The starting design is a 78-residue minibinder made of two helices joined by a short loop, and it lies with both helices against the ribosome maturation factor RimP from Bacteroidota.

Target sequence: MDYAKIESAVDNAANDNGAFLVELELKPNNIIVAYVDSDKGLSIDQIKMINRQIESDLDRDVEDFNLTVSSPDLNRPLKIWRQYKKNIGRDLKVKFKDRQEEGMLEKVETDYLVLSIPNKKKSAPNVELEIQFADIAEAKVAIRFKKKF

Starting design: HSKEEDEEMMEILEMIMKILMKIMEKLKQLYENVAEKSGKGSKKMQELLQYIVFLQHFVNQMMEMVNDMMEELEEEQQ

Predicted starting complex, target first:
Amino acid sequence: MDYAKIESAVDNAANDNGAFLVELELKPNNIIVAYVDSDKGLSIDQIKMINRQIESDLDRDVEDFNLTVSSPDLNRPLKIWRQYKKNIGRDLKVKFKDRQEEGMLEKVETDYLVLSIPNKKKSAPNVELEIQFADIAEAKVAIRFKKKF
Amino acid sequence: HSKEEDEEMMEILEMIMKILMKIMEKLKQLYENVAEKSGKGSKKMQELLQYIVFLQHFVNQMMEMVNDMMEELEEEQQ
Repeated sequence: MDYAKIESAVDNAANDNGAFLVELELKPNNIIVAYVDSDKGLSIDQIKMINRQIESDLDRDVEDFNLTVSSPDLNRPLKIWRQYKKNIGRDLKVKFKDRQEEGMLEKVETDYLVLSIPNKKKSAPNVELEIQFADIAEAKVAIRFKKKF
Repeated sequence: HSKEEDEEMMEILEMIMKILMKIMEKLKQLYENVAEKSGKGSKKMQELLQYIVFLQHFVNQMMEMVNDMMEELEEEQQ
């Protein structure tokens, strides 16, 4: 298995079809999940075209592996800067240093993001928190339910 | 919209999200089960895995839409 060759083929196919490579995940039994995404939301037709181009560029019948092209779901941690920009306006749960904060992703800059966090005092304005990317251990889209069981 | 209507809409959106999250969990389990049974380089199994991923993708798109609607509804209630 030539991982660099696979990564290059996926990267090229994603870029040629209006998407970008997020990561490759190696799974047991020679399965590779290629996670790709797009700024405007990935369509099934884009995934099909990406998959077809990879098949053309790699001879999968000769390679001893299975590859699936997938988008990251809401529960998958954000890995690259471009994913953060796509999620501006959504609630994130961010682990950084010894803290965990949850708030709306208001701004994404080169080296940091800004969360808008609800104030404990309901009448007070939201608190803006600047978090350096270098300090982030994990960031995910947060799905909030009013009723917590 | 009235506050009561917004609360009813939120409850419905939350029920939809819970259903979608459960479907996604089952699709992920199905993917792993099928993947575990795959032989190396099996073209039919690869196609089946990709179909499961297409289903996961559709469910995720619905989850993103519902989550955005829930967040938008919360902003209107501020």

The binder's first helix rests methionines against the target's Ile143 and Phe145 and forms salt bridges with its Asp73 and Lys27. The second runs past the target's strand at Thr68, over its Ile44 and Ile47, and on to its Leu74 and Arg90. All structures and binding outcomes here come from a prediction model, and none was measured.

The first design is Lys43Val/His57Tyr. Lys43 only grazes the target's Asp61, while His57 sits among the target's Leu42, Ile44 and Ile47, hydrogen bonding to the Leu42 backbone and to Ser71. It ranks level with the start. Tyrosine keeps the packing and the backbone bond but gives up Ser71, so the site seems to accept either ring. Neither substitution is kept.

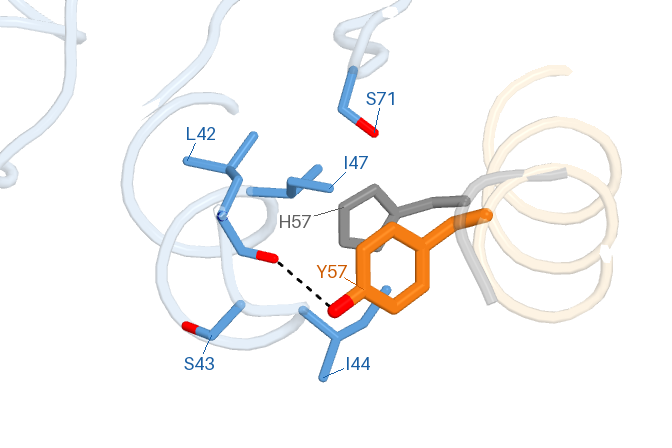
His57Tyr near the target's Leu42, Ile44, Ile47 and Ser71, with the old side chain gray, the new one orange and target residues blue. Throughout, dashed lines are the polar contacts of just the one model drawn; the discussion ignores those that don't recur across predictions.

In Phe58Tyr/Met63Gln/Glu64Ser, Phe58 starts at the edge of the target's Ile44. Met63 and Glu64 both cover the target's Leu74, and Glu64 pairs with its Arg90. Predicted affinity falls. Tyr58 moves closer to Ile44, but Gln63 hardly reaches Leu74 and Ser64 offers Arg90 only a hydrogen bond. Losing both nonpolar cover and a charge pair probably outweighs the gain.

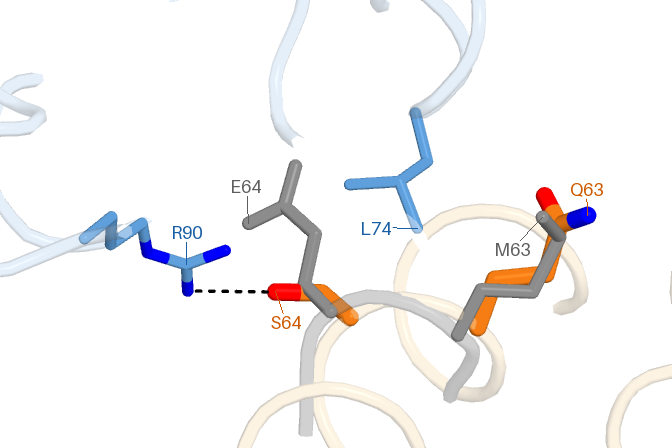
Glu64Ser and Met63Gln beside the target's Leu74 and Arg90.

Ala35Tyr/Val53Lys changes an alanine that skims the target's Asn29 and Ile31, and a valine lying against its Thr68 and Ser70. The ranking hardly moves. The new tyrosine meets Ile31 and the lysine lies along the target's Val33 and Ser70, apparently an even exchange.

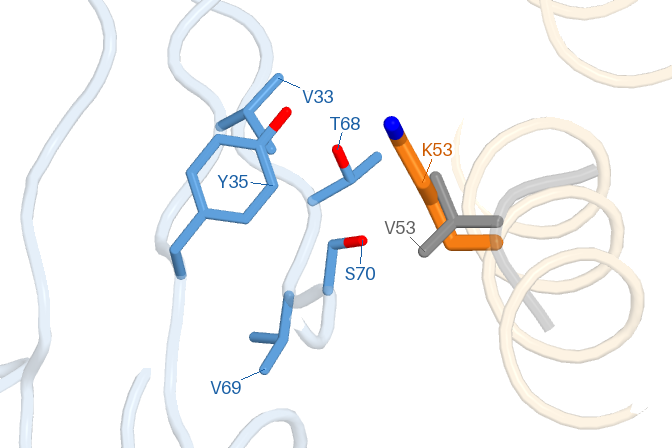
Val53Lys with the target's Val33, Thr68 and Ser70.

Next comes Glu14Trp/Met24Arg/Lys40Gln. Glu14 leans on the target's Phe145 and bonds to its Lys146 backbone, Met24 brushes its Asp73, and Lys40 has no stable partner. This design comes out far behind in the prediction. The model cannot place the binder confidently, so there are no new contacts to read. Glu14 had the most to lose, but the blame cannot be assigned.

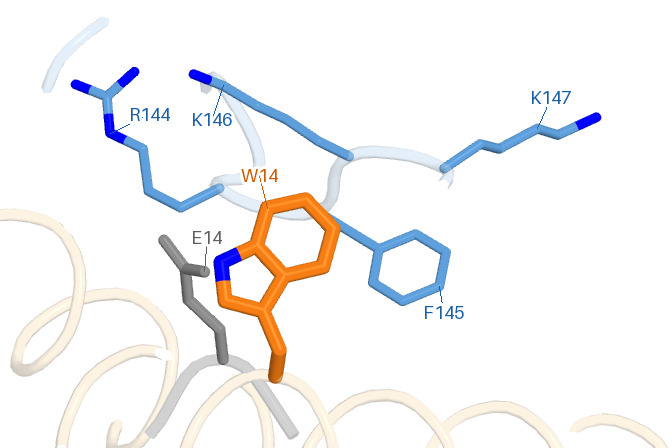
Glu14Trp and the target's Arg144, Phe145 and Lys146.

Tyr51Glu/Asn67Tyr replaces a tyrosine with no lasting target contact and an asparagine just within reach of the target's Leu74 and Val141 to Ile143. Predicted affinity rises, and this becomes the best design so far. Glu51 stays out of the interface. Tyr67 settles against the target's Leu74, Arg90, Val141 and Ile143 and bonds to the backbone of its Asp91 and Ala142. A large ring with a polar tip suits a nonpolar patch rimmed by backbone groups, making Tyr67 the likelier cause, though it is not tested alone.

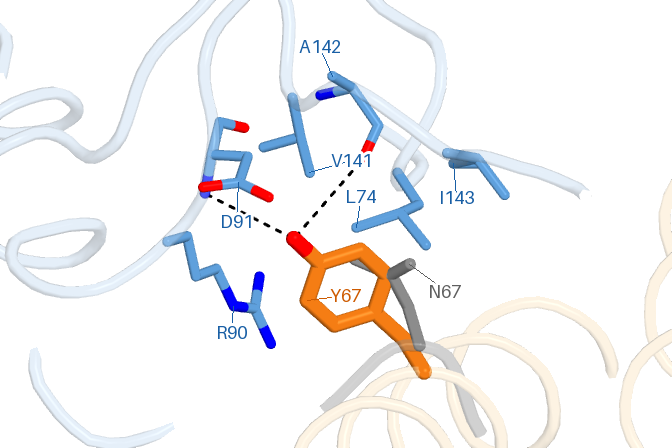
Asn67Tyr among the target's Leu74, Arg90, Asp91, Val141, Ala142 and Ile143.

On that new background, Ser38Tyr/Gln50Glu alters a loop serine on the fringe of the target's Ile31 and Asn66, and a glutamine that lies over its Thr68 and bonds to its Val69 backbone. The two designs rank about equally. Tyr38 finds no partner and Glu50 loses the backbone bond, but new bonds from the binder's Gly41 and Gln46 to Asn66 may compensate.

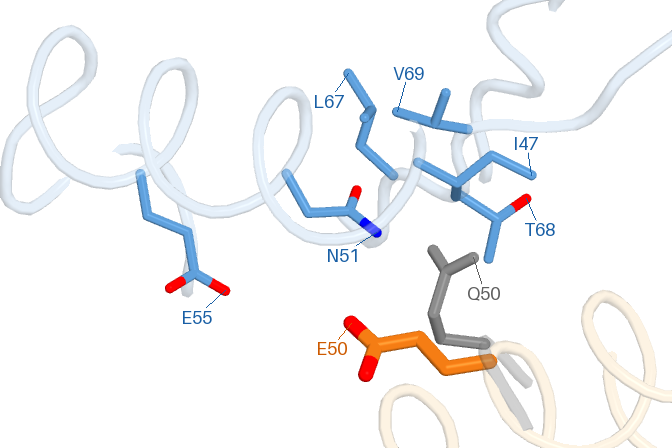
Gln50Glu near the target's Thr68 and Val69.

Lys40Pro/Ser42Asp/Leu49Met involves residues with little hold: Lys40 is free, Ser42 grazes the target's Asn66, and Leu49 grazes its Ile31 and Thr68. Predicted affinity is essentially unchanged. Pro40 meets the target's Asp64 and Met49 reaches Ile31 and Asn66, yet these additions bring no net benefit here.

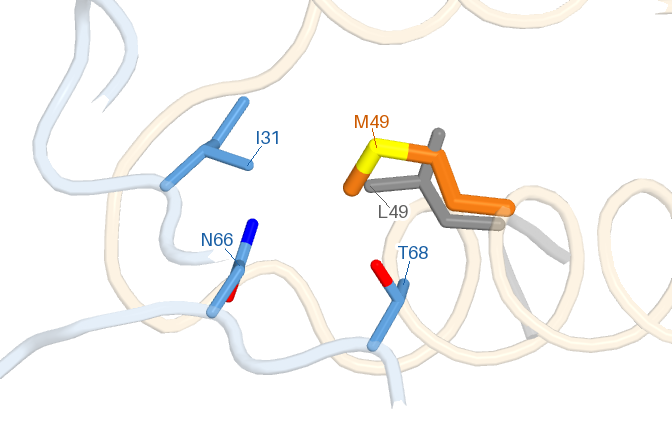
Leu49Met with the target's Ile31, Asn66 and Thr68.

With Glu36Arg/Gln46Met, the glutamate is only loosely near the target's Asn29, whereas Gln46 lies against the target's Asn66 and bonds to its Arg60 and its Leu67 backbone. The design comes out even in the prediction. Arg36 bonds to Asn29 through its own backbone, and Met46 trades hydrogen bonds for packing against the target's Ile31, Asn66 and Leu67.

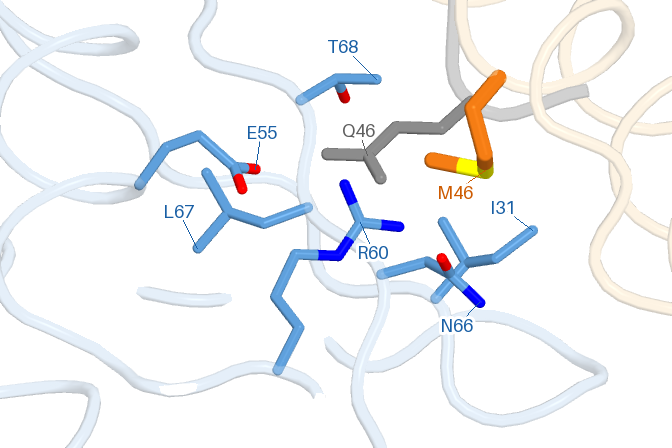
Gln46Met with the target's Ile31, Arg60, Asn66 and Leu67.

Glu36Asp/Gln46Leu revisits the same two residues and their contacts. It ranks neither higher nor lower. Asp36 makes the same backbone bond as arginine did, and Leu46 touches only the target's Asn66. The hydrogen bonds of Gln46 therefore look dispensable, and the charge at position 36 seems to matter little.

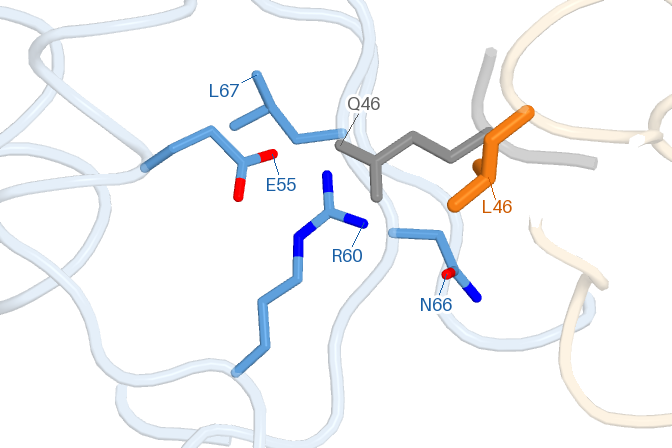
Gln46Leu with the target's Arg60, Asn66 and Leu67.

Tyr31Ile/Leu49Trp pairs a change at the lightly engaged Leu49 with one at Tyr31, which spans the target's Lys27, Val33 and Thr68 and hydrogen bonds to that threonine. Predicted affinity drops sharply. The isoleucine scarcely reaches Thr68, which the tryptophan now touches, and the binder's Gln46 and Gln50 lose their bonds to that strand's backbone. Removing the tyrosine, crowding by tryptophan, or both may unseat this region.

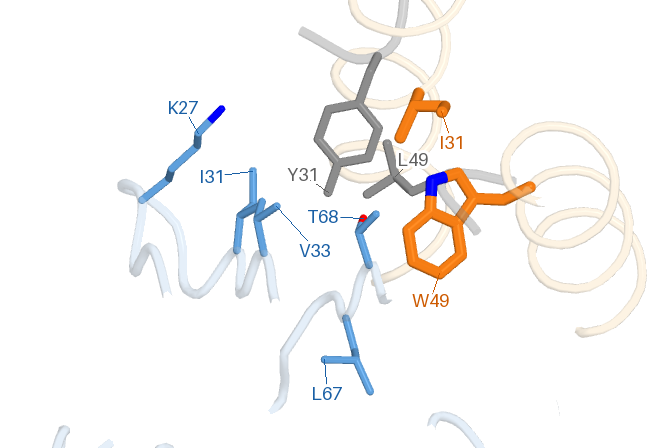
Tyr31Ile and Leu49Trp with the target's Lys27, Ile31, Val33 and Thr68.

In Met24Tyr/Tyr67Lys, the methionine brushes the target's Asp73 and the tyrosine fills the patch between its Leu74, Arg90, Val141 and Ile143. This design ranks lower. Tyr24 bonds to Asp73, but the binder's Lys28 loses its salt bridge there. Lys67 retains only Leu74 and the Ala142 backbone bond, which fits the idea that a slender, charged chain covers this patch less well than a ring.

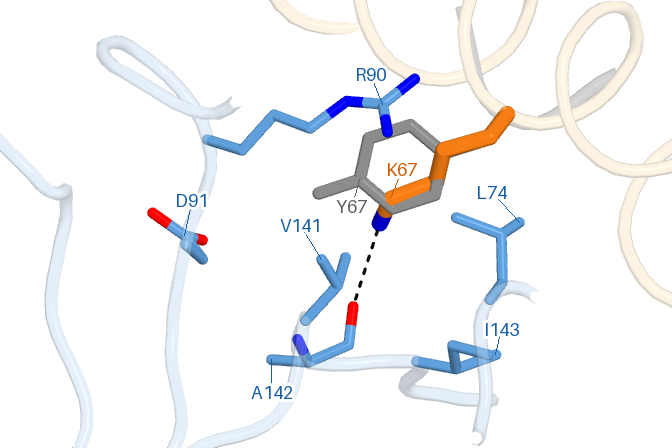
Tyr67Lys among the target's Leu74, Arg90, Val141, Ala142 and Ile143.

Met17Asn/Glu64Ala changes a methionine resting against the target's Phe145 and the glutamate paired with its Arg90. The design ranks much lower, and no reliable binding arrangement emerges. Asparagine is a poor partner for an aromatic ring and alanine cannot form a salt bridge, so either could be responsible. The earlier design that removed Glu64 also fell behind.

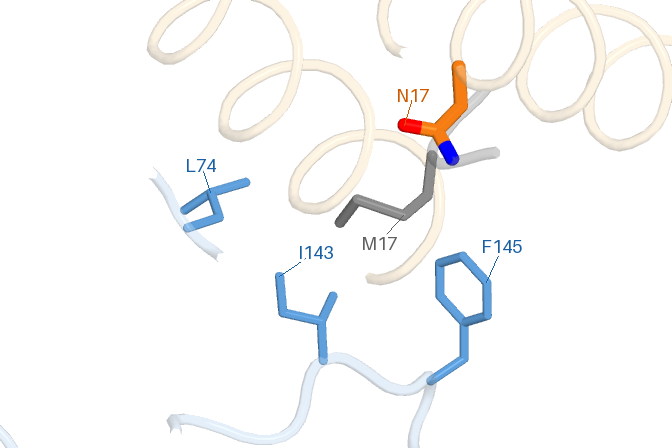
Met17Asn near the target's Leu74, Ile143 and Phe145.

Glu7Ala/Glu32Asp shortens two glutamates, the first without a regular partner and the second paired with the target's Lys27. Predicted affinity holds steady. Asp32 keeps the salt bridge, presumably because the flexible lysine can reach either acid.

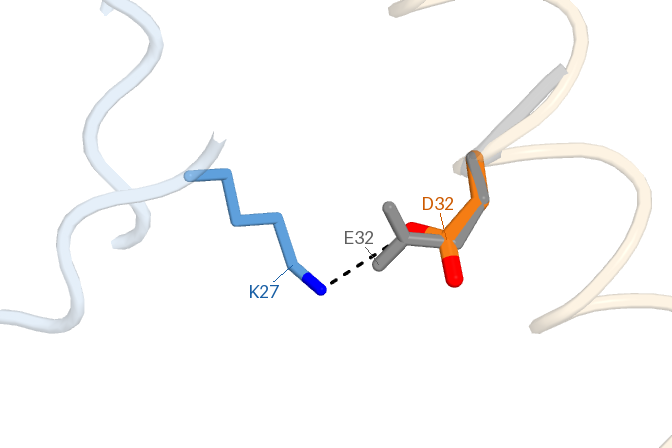
Glu32Asp opposite the target's Lys27.

Gly39Glu/Lys40Pro/Glu71Gln replaces two loop residues that make no persistent contact and a glutamate at the margin of the target's Gly89 and Arg90. It comes out ahead in the prediction and is carried forward as the best design so far. Pro40 nestles against the target's Asn30 and Asp64, the backbones of binder residues 39, 41 and 42 bond to the target's Asn66, and Gln71 bonds to the Gly89 backbone. Losing a glycine and gaining a proline may stiffen the loop in a useful shape. Pro40 brought no gain in different company earlier, however, so it cannot take the credit alone.

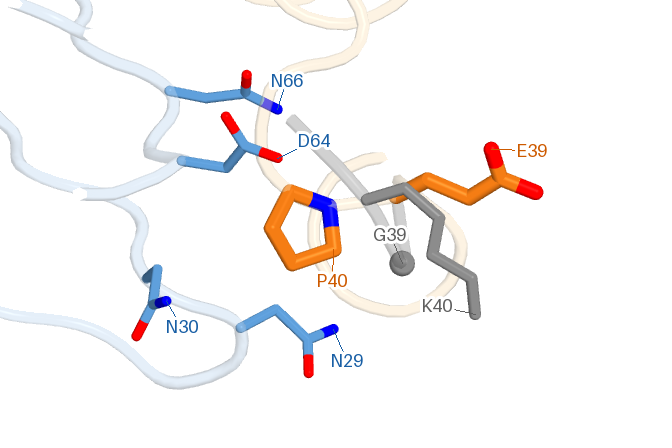
Lys40Pro and Gly39Glu with the target's Asn29, Asn30, Asp64 and Asn66.

Lys28His/Ser38Ala alters the lysine paired with the target's Asp73 and a serine that skims its Asn29, Ile31 and Asn66. The result is a tie in the ranking. His28 hydrogen bonds to Asp73, which seems an adequate stand-in for the salt bridge, and Ala38 remains peripheral.

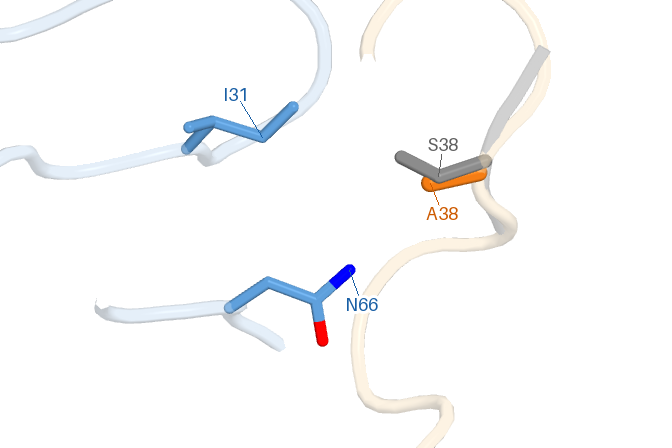
Ser38Ala near the target's Ile31 and Asn66.

In Ala35Phe/Phe54Thr, the alanine's backbone bonds to the target's Asn29, and the phenylalanine covers its Ile44, Ile47 and Lys48. Predicted affinity falls. Thr54 reaches only Ile44. Phe35 meets the target's Ile31, but backbone bonds to its Asn29 and Asn66 disappear. Since tyrosine was tolerated at position 35 before the loop changed, the lost ring at 54 is a plausible cause, though the loop is disturbed too.

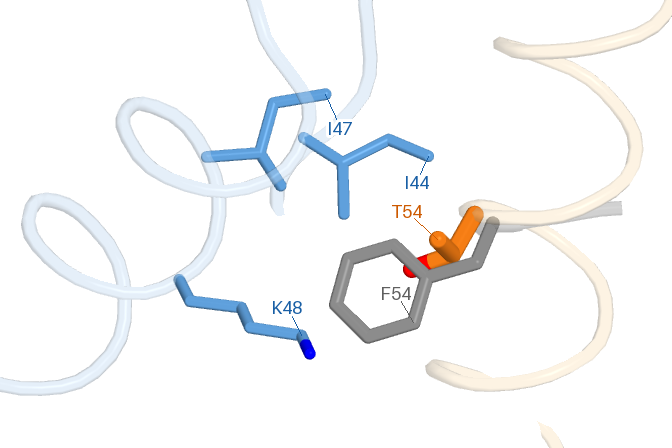
Phe54Thr against the target's Ile44, Ile47 and Lys48.

Lys28Thr/Pro40His substitutes the partner of the target's Asp73 and the proline beside its Asn30 and Asp64. The design comes out behind in the prediction. Thr28 makes no consistent contact, His40 sits only loosely near the target, and binder residues 39 and 42 lose their backbone bonds to the target's Asn66. A slacker loop and an abandoned aspartate could each contribute.

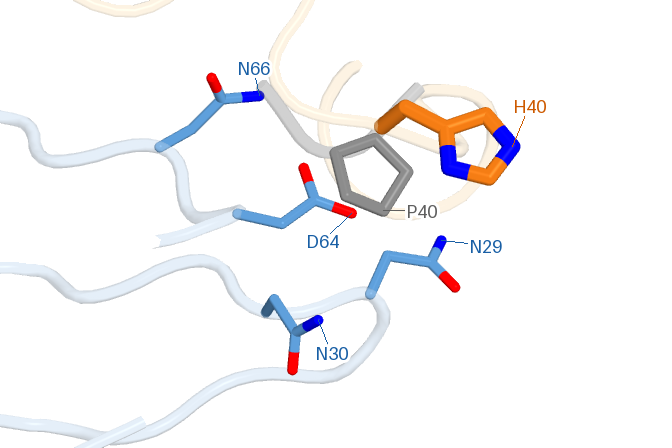
Pro40His with the target's Asn30, Asp64 and Asn66.

Asn60His/Met63Glu changes an asparagine that lies against the target's Asp73 and bonds to its Leu74 backbone, and a methionine that covers Leu74. It ranks alongside the best design so far and is not kept. His60 bonds to the target's Ser71 and Pro72 backbone. Glu63 takes over the Leu74 backbone bond and still lies against that leucine, perhaps offsetting the cost of bringing its charge near Asp73.

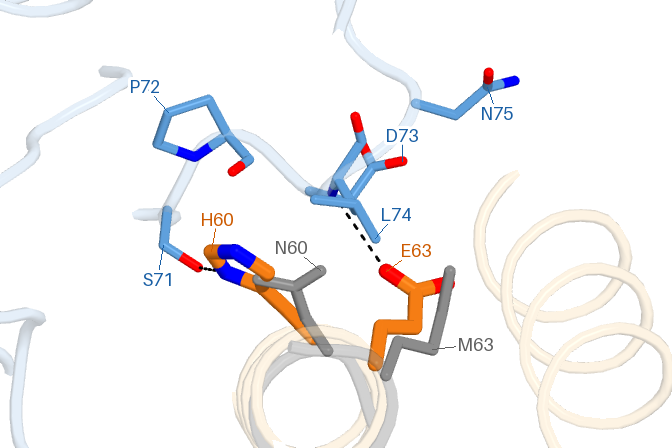
Asn60His and Met63Glu along the target's Ser71 to Asn75.

The best design overall carries Gly39Glu/Lys40Pro/Tyr51Glu/Asn67Tyr/Glu71Gln. It ranks far higher than the start, and its interface is predicted with confidence.

Final design: HSKEEDEEMMEILEMIMKILMKIMEKLKQLYENVAEKSEPGSKKMQELLQEIVFLQHFVNQMMEMVYDMMQELEEEQQ

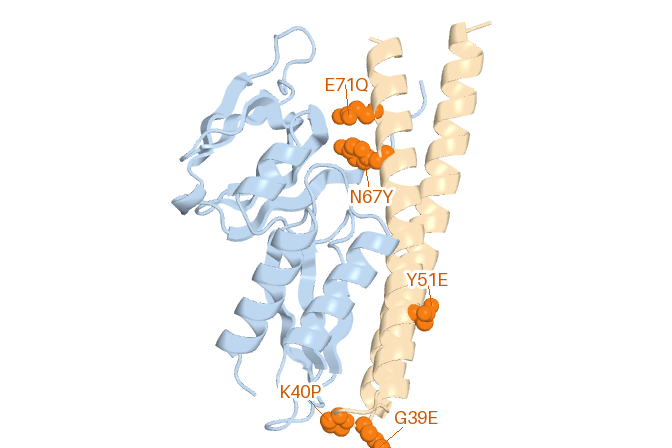
The final complex, with the target pale blue, the binder pale orange and the side chains that differ from the start as orange spheres.

The predictions favor a binder that sets aromatic side chains on three patches of RimP: tyrosine at position 67 against the target's Leu74, Val141 and Ile143, tyrosine at 31 across its Lys27, Val33 and Thr68, and phenylalanine at 54 over its Ile44 and Ile47. Either histidine or tyrosine serves at 57. They also favor keeping the binder's Glu14 and Met17 by the target's Phe145, an acid at 64 for its Arg90, an acid at 32 for its Lys27, and a lysine or histidine at 28 for its Asp73. The preferred loop has Glu39 and Pro40 and offers its backbone to the target's Asn66, accompanied by a neutral Gln71 on the second helix.

Binder positions 36, 38, 46 and 53 appear forgiving, and extra contacts alone often leave the ranking unchanged. The changes to avoid are shrinking the aromatic anchors, making position 17 polar, removing the acid at 64 and replacing the loop proline once it is seated. Each preference is inferred from substitutions made in combination.